An arginine on a helix gives this site its character: a positive charge held among acidic neighbours, with a β-strand edge close by. A binder has to answer that charge without piling up charges of its own in the wrong places. The site belongs to PurS, a subunit of phosphoribosylformylglycinamidine synthase from an unclassified Synechococcus, an enzyme of purine biosynthesis.

Target, PurS: MPRFHARVLVSLRPSVLDPAGEATRAASSRLGVEGVNRLRIGKAVELEIEAADADTARSRVELLSDRLLANPVIENWEMELSEIPANGTGQSA

The binder is an antibody Fv, numbered sequentially along each chain.

Starting VH and VL: VH: EVQLQQSGPELVKPGASVKMSCKASGYIFTSYTLHWVKQKPGQGLEWIGYIDPLSGKTKYNEKFKGKATLTSDKSSSTAYMELSSLASEDSAVYYCARFRKARGFLYWGQGTLVTVSA VL: NIMMTQSPSSLAVSAGEKVTMSCKSSQSLYDSDWKSDSLAWYQQKPGQSPKLLIYWGSERYSGVPDRFTGSGSGTDFTLTISSVQAEDLAVYYCHQSLSGWTFGGGTKLEIK

Structure prediction before any mutation:
């Protein structure tokens, strides 16, 4: 069964307030980092999945993203997909 | 922010070929399949096929096998469709569109008008 | 090979009227993984690219007015516009993505 690595990036929609992001932006100024005009916090989810093909893998990762990993009312998600080589030992990242 | 920018209109003669492009931006090009859709003037939408930029895999509507050839270039984030042996019934607007199972065809290019004229 | 049939092919109504259009598939569009029907509705205004209105049978895409309602299940689907406005002049297409990718023939809506 082919194996796939997926990375799902979940972020708040631009119009949604991000109090943690603003608090972090303010802290960056107190640290002496200048010029940070906007700071938004999201999450990255890494996963591995077995599927017959890339189409099936995408559908399943999309299902996870849309129903579990993100709240689609206030969050956007984007995914990356790559195939894990069979019996590979050099895979990384 | 996701954009699909298609190449400009084409005026071609019967029997010739044409190759049009669809340049993607605002997302990771290899994450999703890019599909092509035909629309003759005053008529409906007809699915042509897709390319998976991750693997280069293509799938075609049986009606367009031998007519359309789909390719892509990862380095330029661009998908291409070539139409061969053009005839008057190939005169149409051709759209590219990004598919996500979660949301269907949310993003479309502006269309490329192909006019086949003797 | 799923066939998609839309009816009527065209209709004309006055602003403020309710419009209902039908989309029928030759097979059930139910996706067992997603537990929903793989059916979308697109609006295409004159001179424009299609726009997504409804996905998964009944889910309204962000920014789509509440007057647009998708309903139905299995093989029979309906798009309803509760109070048609002038800007709703368009052709409406249903589309299935359960097995392959198939558009319906479209329903042209005109405003008197």
């Amino acid at each position: 069964m082919p194996r796939f690595h997926a990375r799902v990036l979940v972020s708040l929609r631009p119009s949604v307030l991000d109090p943690a992001g603003e608090a972090t932006r303010a802290a960056s100024s107190r640290l002496g980092v200048e010029g940070v005009n906007r700071l938004r916090i999201g999450k990255a989810v890494e996963l591995e999945i077995e599927a017959a093909d890339a189409d099936t893998a995408r559908s399943r990762v999309e299902l996870l993203s849309d129903r579990l990993l993100a709240n689609p009312v206030i969050e956007n998600w984007e995914m990356e997909l790559s195939e894990i080589p069979a019996n590979g030992t050099g895979q990384s990242a | 922010e996701v954009q699909l920018q298609q190449s400009g209109p084409e005026l071609v003669k019967p029997g010739a070929s044409v190759k049009m492009s669809c340049k993607a931006s605002g997302y990771i090009f290899t994450s999703y399949t890019l599909h092509w859709v035909k629309q003759k003037p005053g008529q409906g939408l007809e699915w042509i096929g897709y390319i998976d930029p991750l693997s280069g895999k293509t799938k075609y509507n049986e009606k367009f096998k031998g007519k359309a050839t789909l390719t892509s270039d990862k380095s330029s984030s661009t998908a291409y469709m070539e139409l061969s042996s053009l005839a008057s019934e190939d005169s149409a607007v051709y759209y590219c569109a990004r598919f996500r199972k979660a949301r269907g065809f949310l993003y479309w290019g502006q269309g490329t008008l192909v006019t086949v004229s003797a | 090979n799923i066939m998609m049939t839309q009816s009527p092919s065209s209709l004309a109504v006055s602003a403020g009227e309710k419009v209902t259009m039908s989309c029928k598939s030759s097979q059930s569009l139910y996706d067992s993984d997603w537990k929903s029907d793989s059916l979308a509705w697109y609006q295409q205004k004159p001179g424009q690219s299609p726009k997504l209105l409804i996905y998964w049978g009944s889910e309204r895409y962000s920014g789509v007015p509440d007057r647009f309602t998708g309903s139905g299940s299995g093989t029979d689907f309906t798009l309803t516009i509760s109070s048609v406005q002038a800007e709703d002049l368009a052709v409406y297409y249903c589309h299935q993505s359960l097995s392959g990718w198939t558009f319906g023939g479209g329903t042209k809506l005109e405003i008197k």

The arginine is Arg58. Asp55 and Glu62 share its helical region, while Trp77 to Glu83 form the strand. At the start, VH Asp52 forms a salt bridge with Arg58, and VL Trp34 packs on Glu62 and Leu63. Every structure and every ranking below is a computer prediction; nothing here has been measured at the bench. Each design is compared with the best one so far, the reference.

### Design 1: VH Ser31Thr and Tyr32Phe, VL Asp33Glu

Two edits fall in CDR-H1 and one in CDR-L1. In the reference, the Ser31 side chain hydrogen-bonds to the backbone of Met79, and Tyr32 hydrogen-bonds to Glu78 and to the Met79 backbone. VL Asp33 makes only slight contact with Arg60 and Leu63.

This design ranks lower, so the reference stands. VL Glu33 gains a salt bridge with Arg60, but the side-chain hydrogen bonds from VH 31 and 32 disappear. Phe32 has no hydroxyl to replace Tyr32's polar contacts, which may contribute to the loss.

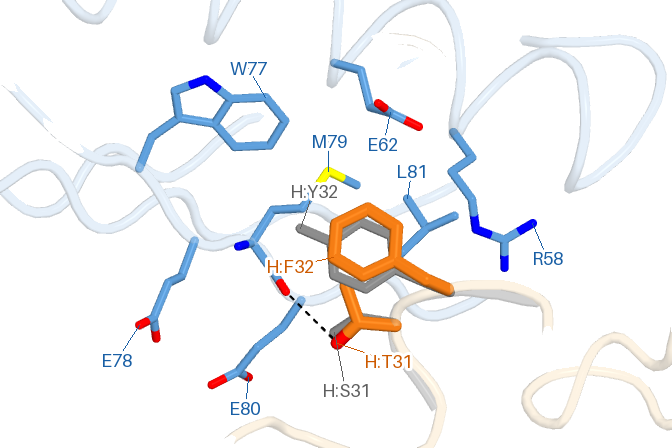
VH Ser31Thr and Tyr32Phe near target residues Arg58, Glu78 and Met79, with the old side chains in gray, the new ones in orange and the target in blue. Each close-up shows one of several predicted models, with close polar atoms joined by dashes; a bond that most other predictions lack is treated as absent in the text.

### Design 2: VH Ile28Val

Ile28, in CDR-H1, packs against Glu80. The edit trims it to a slightly smaller hydrophobic residue.

The predicted ranking is essentially unchanged, and the edit is not carried forward. Val28 still packs on Glu80, so the two side chains probably do much the same job.

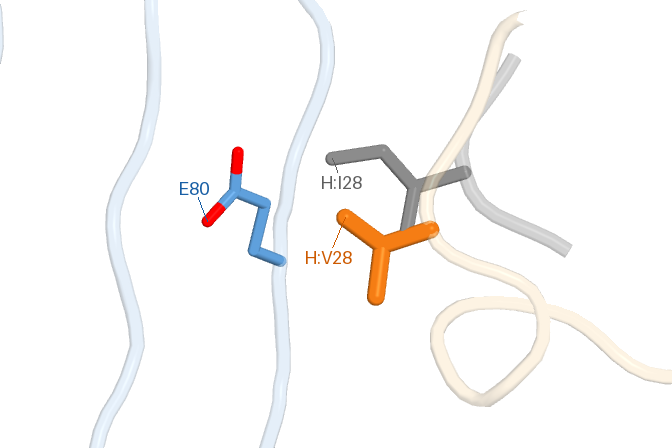
VH Ile28Val beside target residue Glu80.

### Design 3: VH Thr33Ala, Lys101Met and Arg103Tyr

Thr33 in CDR-H1 lies at the margin of Asp55 and Arg58. In CDR-H3, Lys101 gives Glu62 a backbone hydrogen bond, and Arg103 forms a salt bridge with Asp66.

Together the three edits are expected to hurt, and the reference is kept. Met101 retains the backbone bond and adds packing on Glu62, but Tyr103 only grazes Asp66. A neutral tyrosine cannot replace arginine's salt bridge, a plausible part of the cost, though the edits are not separated.

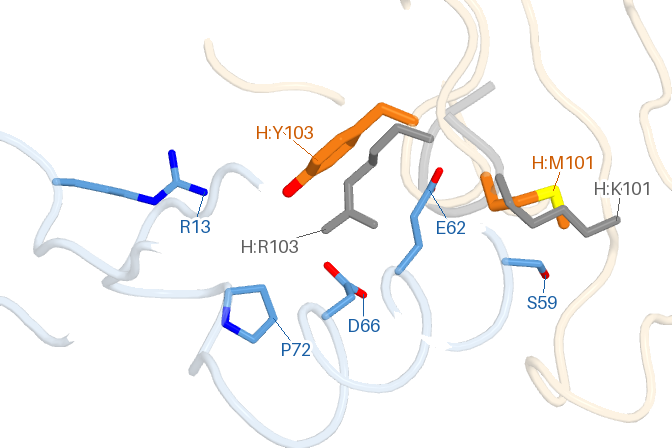
VH Lys101Met and Arg103Tyr near target residues Glu62 and Asp66.

### Design 4: VH Tyr50Arg and Arg100Ser

Tyr50, in CDR-H2, hydrogen-bonds to Asp55. Arg100, in CDR-H3, packs on Glu62 and Trp77 and hydrogen-bonds to the Trp77 backbone.

The pair ranks higher and becomes the new reference. Arg50 now forms a salt bridge with Asp55, despite sitting near the like-charged Arg58, while Ser100 hydrogen-bonds to Glu62. Lys59 also reaches Asp55 as Lys57 lets go of it. The added charge pairing at Asp55 may help, but this design cannot say which edit matters more.

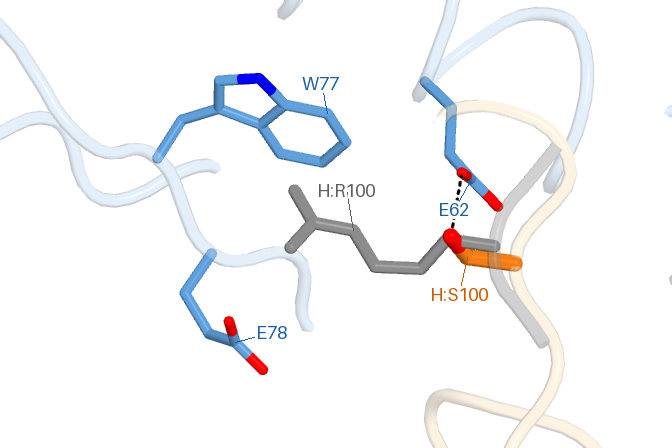
VH Arg100Ser near target residues Glu62, Trp77 and Glu78.

### Design 5: VH Lys101Tyr

In the new reference, Lys101 packs on Ser59 and keeps its backbone hydrogen bond to Glu62. The edit exchanges a flexible, charged chain for an aromatic one.

It ranks higher again, and Tyr101 is carried forward. The ring packs across Asp55, Arg58, Ser59 and Glu62, and the backbone bond survives. Ser100 loses its hydrogen bond to Glu62, but tyrosine's broad aromatic surface probably more than compensates.

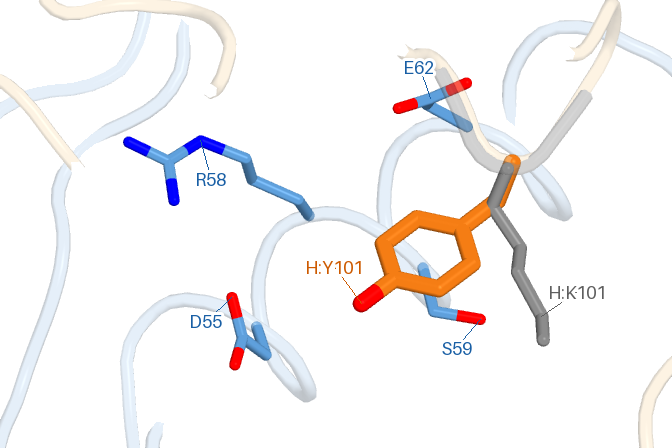
VH Lys101Tyr among target residues Asp55, Arg58, Ser59 and Glu62.

### Design 6: VH Leu34Ile

Leu34 belongs to CDR-H1 but has no steady contact with the target. Isoleucine is the same size and just as hydrophobic.

The prediction barely moves, and the reference stays as it was. Ile34 makes no steady target contact either, which fits the flat result.

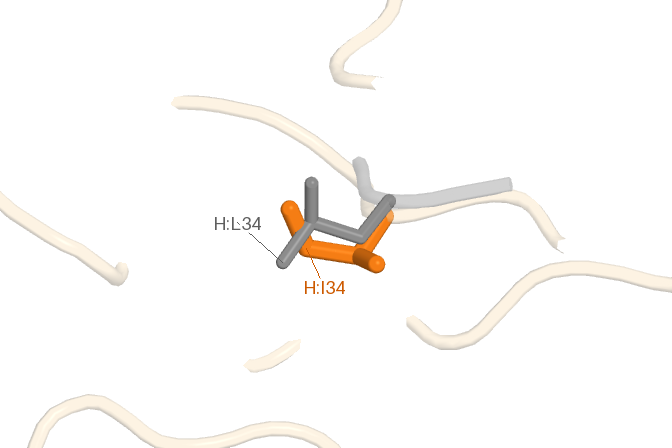
VH Leu34Ile, with no target residue close enough to be drawn.

### Design 7: VH Ile28Val and Leu34Ile, VL Asp33Glu

Three edits seen before now meet the improved CDR-H2 and CDR-H3. Ile28 packs on Glu80, Leu34 stays clear of the target, and VL Asp33 lightly touches Leu63.

This combination is expected to help and becomes the reference. VL Glu33 forms a salt bridge with Arg60, Ser31 adds packing on Glu80, and Tyr32 packs on Glu78. Since the two VH edits were neutral when tried singly, the new charge pair in VL is a reasonable candidate for the gain, though it was not tested alone.

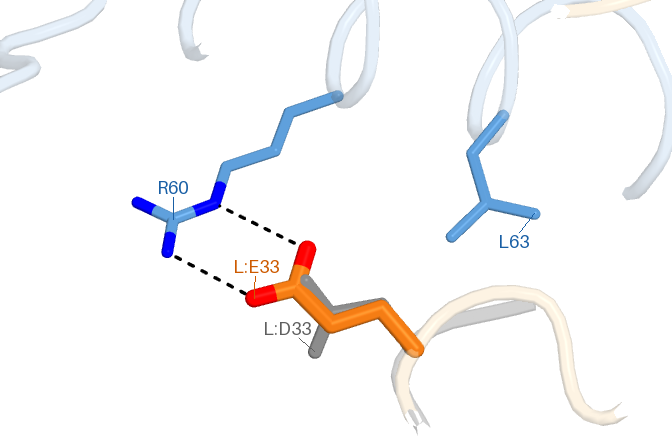
VL Asp33Glu near target residues Arg60 and Leu63.

### Design 8: VH Asp52Thr

Asp52, in CDR-H2, forms a salt bridge with Arg58, although it also sits near the like-charged Asp55. Threonine is smaller in reach and carries no charge.

The design ranks far lower, and Asp52 is retained. Thr52 merely brushes Arg58; Thr30's backbone hydrogen bond to Arg58 and Tyr101's packing on Asp55 go too. Losing the negative charge opposite Arg58 is the likely main cause.

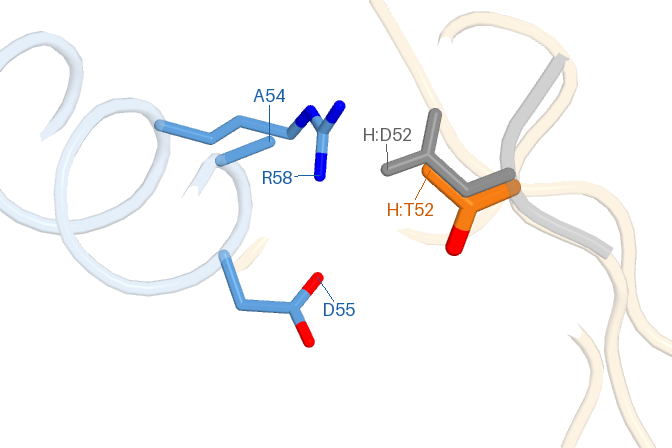
VH Asp52Thr near target residues Ala54, Asp55 and Arg58.

### Design 9: VH Arg50Glu and Arg103Lys

Both arginines pair with acids: Arg50 with Asp55 from CDR-H2, and Arg103 with Asp66 from CDR-H3. One edit reverses the charge, while the other preserves it.

The pair ranks lower, leaving the reference in place. Glu50 sits near Asp55, acid against acid, and Lys103 makes only marginal contact with Asp66. Repulsion at Asp55 probably hurts, but the share due to Lys103 is unknown.

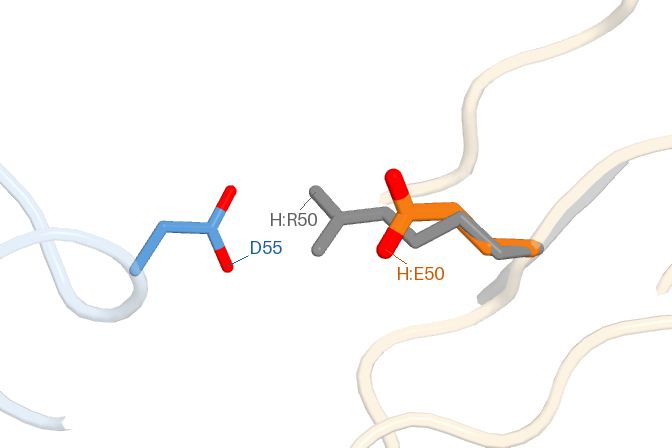
VH Arg50Glu facing target residue Asp55.

### Design 10: VH Arg50Ala, Leu54Val and Ala102Lys

Arg50 holds its salt bridge with Asp55. Leu54, also in CDR-H2, lightly touches several residues, including Phe4 and Leu81. In CDR-H3, Ala102 packs on Trp77 and gives Glu62 a backbone hydrogen bond.

The prediction drops sharply, and none of the edits is kept. Ala50 has no steady target contact, while Val54 packs on Glu83. Lys102 gains a salt bridge with Asp66, yet Tyr32 loses its contacts with Glu78. Alanine cannot pair with Asp55, which may explain part of the fall.

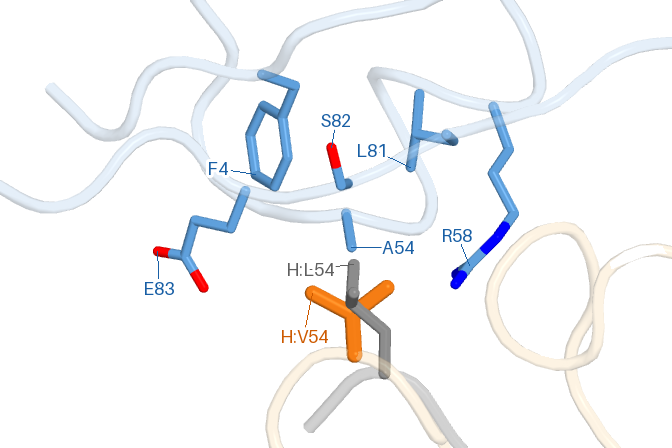
VH Leu54Val near target residues Phe4, Ala54, Leu81 and Glu83.

### Design 11: VH Ser31Glu

Ser31 is busy for a small residue: its side chain hydrogen-bonds to the backbones of Met79 and Leu81 and packs on Glu80, while its backbone bonds to Arg58. The edit introduces a longer, negative side chain.

It ranks far lower, and Ser31 remains. The predicted placement is too uncertain for its contacts to be read. An added negative charge near Glu80 could be unfavorable, but that is only a possibility.

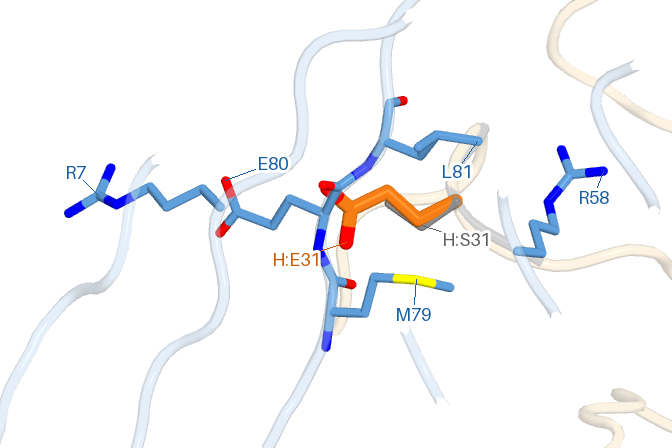
VH Ser31Glu laid onto the earlier design's pose, near target residues Arg58, Met79, Glu80 and Leu81.

### Design 12: VH Tyr27Gly

Tyr27, at the start of CDR-H1, makes slight contact with Glu78. Glycine removes the whole side chain.

This edit is expected to hurt, so the reference keeps Tyr27. Gly27 remains near Glu78, but Tyr32 loses its hydrogen bond and packing there, and Ser31 no longer packs on Glu80. The aromatic ring may help support the loop, since the losses extend to its neighbours.

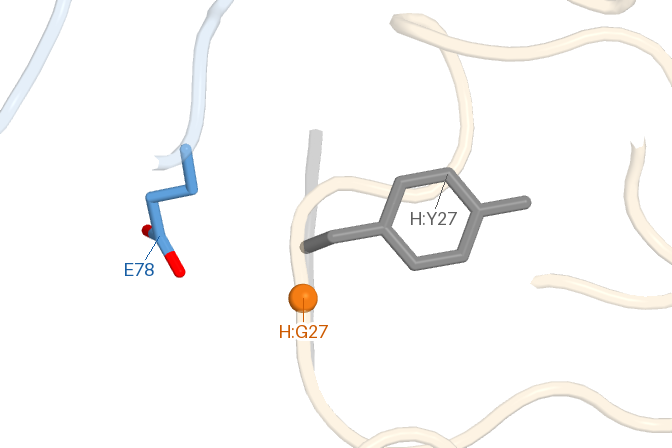
VH Tyr27Gly near target residue Glu78.

### Design 13: VH Tyr27Gly and Ser31Phe

The glycine edit returns alongside a bulky one. Tyr27 grazes Glu78, while Ser31 supplies its hydrogen bonds to the Arg58, Met79 and Leu81 region.

The pair ranks far lower and is set aside. Phe31 packs on Leu9, Glu78, Met79 and Glu80, but Ser31's hydrogen bonds are gone, as are Tyr32's contacts with Glu78. Phenylalanine's nonpolar side chain cannot replace serine's polar contacts, one likely factor.

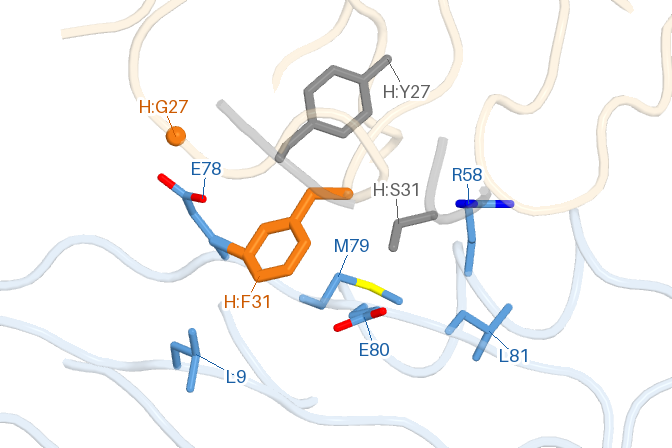
VH Tyr27Gly and Ser31Phe near target residues Leu9, Arg58, Glu78, Met79 and Glu80.

### Design 14: VH Thr30Ile, Leu54Phe and Ser100Gly

Thr30 in CDR-H1 bonds to Arg58 through its backbone, Leu54 lightly touches the strand, and Ser100 lies at the edge of Glu62.

Computed binding is far worse, and the reference survives. Ile30 keeps the backbone bond, and Phe54 packs on five residues, from Phe4 to Glu83. Ser31's bond to the Met79 backbone and Lys59's salt bridge with Asp55 are lost, but the contacts do not settle which edit is responsible.

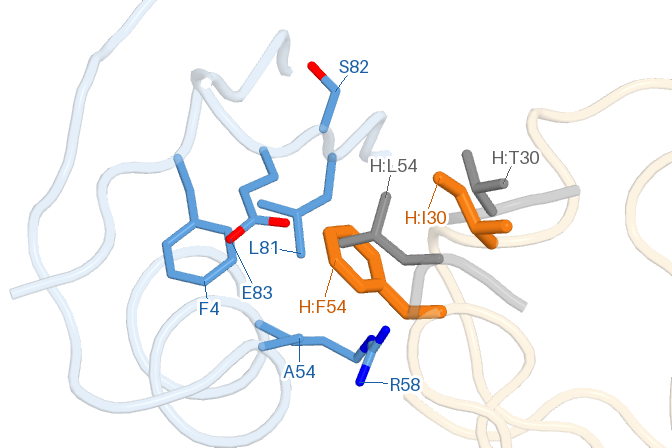
VH Thr30Ile and Leu54Phe near target residues Phe4, Ala54, Arg58, Leu81 and Glu83.

### Design 15: VL Ser62Asn

Ser62, in CDR-L2, only skims Arg13. Asparagine is larger but still polar and uncharged.

The ranking holds level, and the edit is not adopted. Asn62 touches Arg13 just as lightly, so this peripheral position probably contributes little either way.

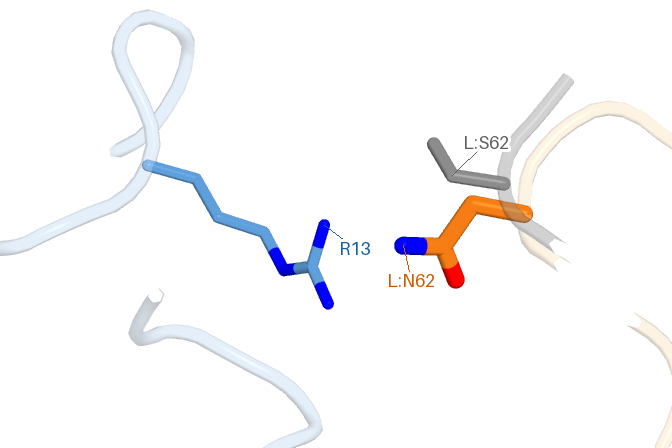
VL Ser62Asn near target residue Arg13.

### Design 16: VH Val28Asp, Asp52Phe and Ser100Gly

Val28 packs on Glu80, Asp52 holds its salt bridge with Arg58, and Ser100 touches Glu62 lightly.

The trio ranks far lower, and the reference is unchanged. The whole binding pose shifts. Phe52 packs on Ala54, Asp55 and Arg58, but the backbone hydrogen bonds from Thr30 and Ser31 to Arg58 vanish. Phenylalanine can cover Arg58 but cannot neutralize it, a likely contributor among three edits.

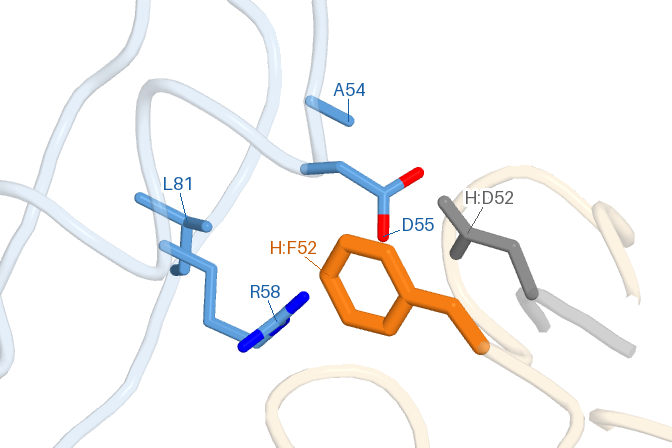
VH Asp52Phe near target residues Ala54, Asp55, Arg58 and Leu81.

### Design 17: VH Ser31Phe

Here the phenylalanine edit stands alone, with Tyr27 intact. Ser31 again begins with its bonds to Arg58, Met79 and Leu81 and its packing on Glu80.

It still falls far below the reference, which keeps serine. Phe31 preserves the backbone bond to Arg58 and packs on Met79 and Glu80, but the side-chain hydrogen bonds are lost and Tyr32 lets go of Glu78. Bulk without polarity appears costly here, even without the glycine edit.

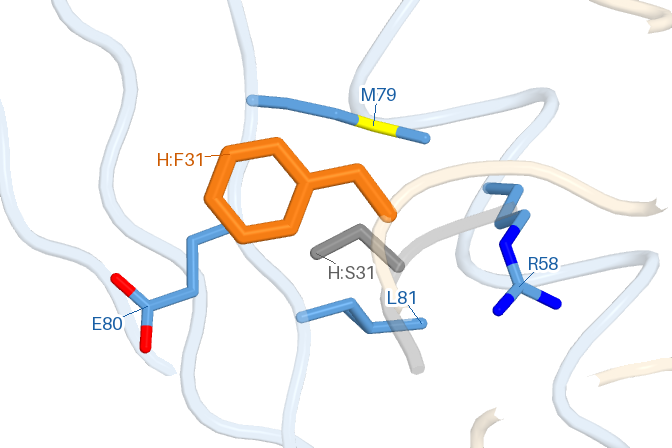
VH Ser31Phe near target residues Arg58, Met79, Glu80 and Leu81.

### Design 18: VH Tyr32Pro and Asp52Trp

Tyr32 packs on Glu78 and Met79 and hydrogen-bonds to both, while Asp52 pairs with Arg58.

The double edit ranks lower and is not carried forward. Pro32 has no steady target contact. Trp52 packs on Ala54, Leu81 and Glu83, and Lys57 gains a salt bridge with Glu83. Those gains probably do not repay the lost charge pair at Arg58, though Tyr32's absence may also count.

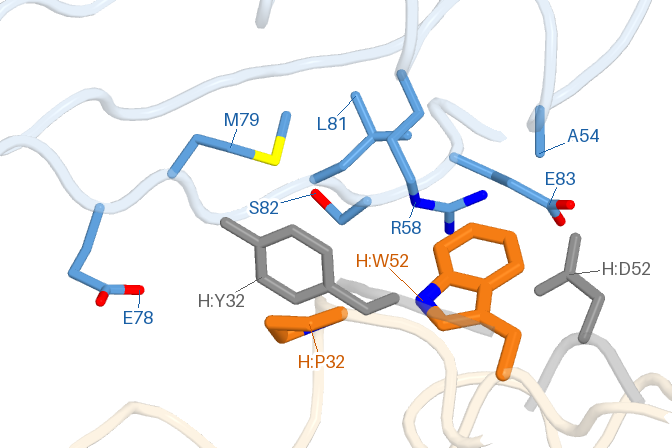
VH Tyr32Pro and Asp52Trp near target residues Arg58, Glu78, Met79, Leu81 and Glu83.

### The design that stands

The best design overall is the seventh, predicted to rank far above the start. It carries VH Ile28Val, Leu34Ile, Tyr50Arg, Arg100Ser and Lys101Tyr, with VL Asp33Glu.

Final VH and VL: VH: EVQLQQSGPELVKPGASVKMSCKASGYVFTSYTIHWVKQKPGQGLEWIGRIDPLSGKTKYNEKFKGKATLTSDKSSSTAYMELSSLASEDSAVYYCARFSYARGFLYWGQGTLVTVSA VL: NIMMTQSPSSLAVSAGEKVTMSCKSSQSLYDSEWKSDSLAWYQQKPGQSPKLLIYWGSERYSGVPDRFTGSGSGTDFTLTISSVQAEDLAVYYCHQSLSGWTFGGGTKLEIK

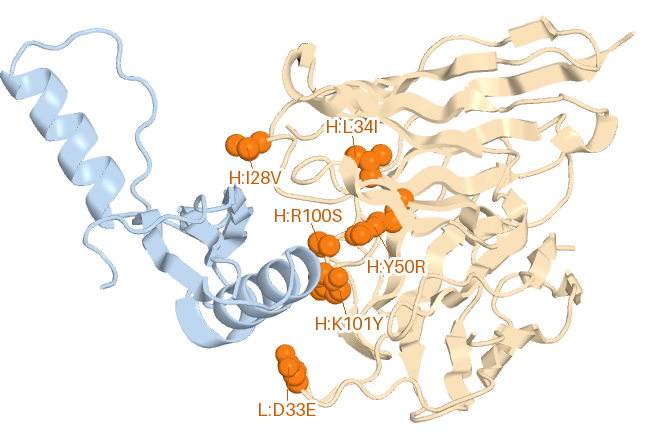
The whole final complex, with the target in pale blue, the binder in pale orange and the side chains that differ from the start as orange spheres.

### What this target wants from a binder

The predictions favor a negative charge at VH 52 to meet Arg58. Threonine alone is heavily penalized there, and the aromatic replacements also fail, though in combinations. At VH 50, arginine suits Asp55; glutamate and alanine appear only in losing combinations. Arginine at VH 103 similarly suits Asp66, with less certainty because its replacements were never isolated.

VH 31 favors a small, polar side chain that can bond to the strand backbone. Glutamate and phenylalanine each fail alone, and even threonine sits in a losing group. Tyrosine at VH 32 offers both packing and hydrogen bonds, while Tyr27 appears to support that loop. At VH 101, tyrosine's aromatic surface is clearly favored over lysine.

Glutamate at VL 33 can reach Arg60, but its benefit depends on context or companion edits. VH 28 accepts isoleucine or valine, and VH 34 and VL 62 look permissive to the mild changes tried. Above all, avoid trading a matched charge or a strand hydrogen bond for bulk: extra packing alone does not rescue these designs.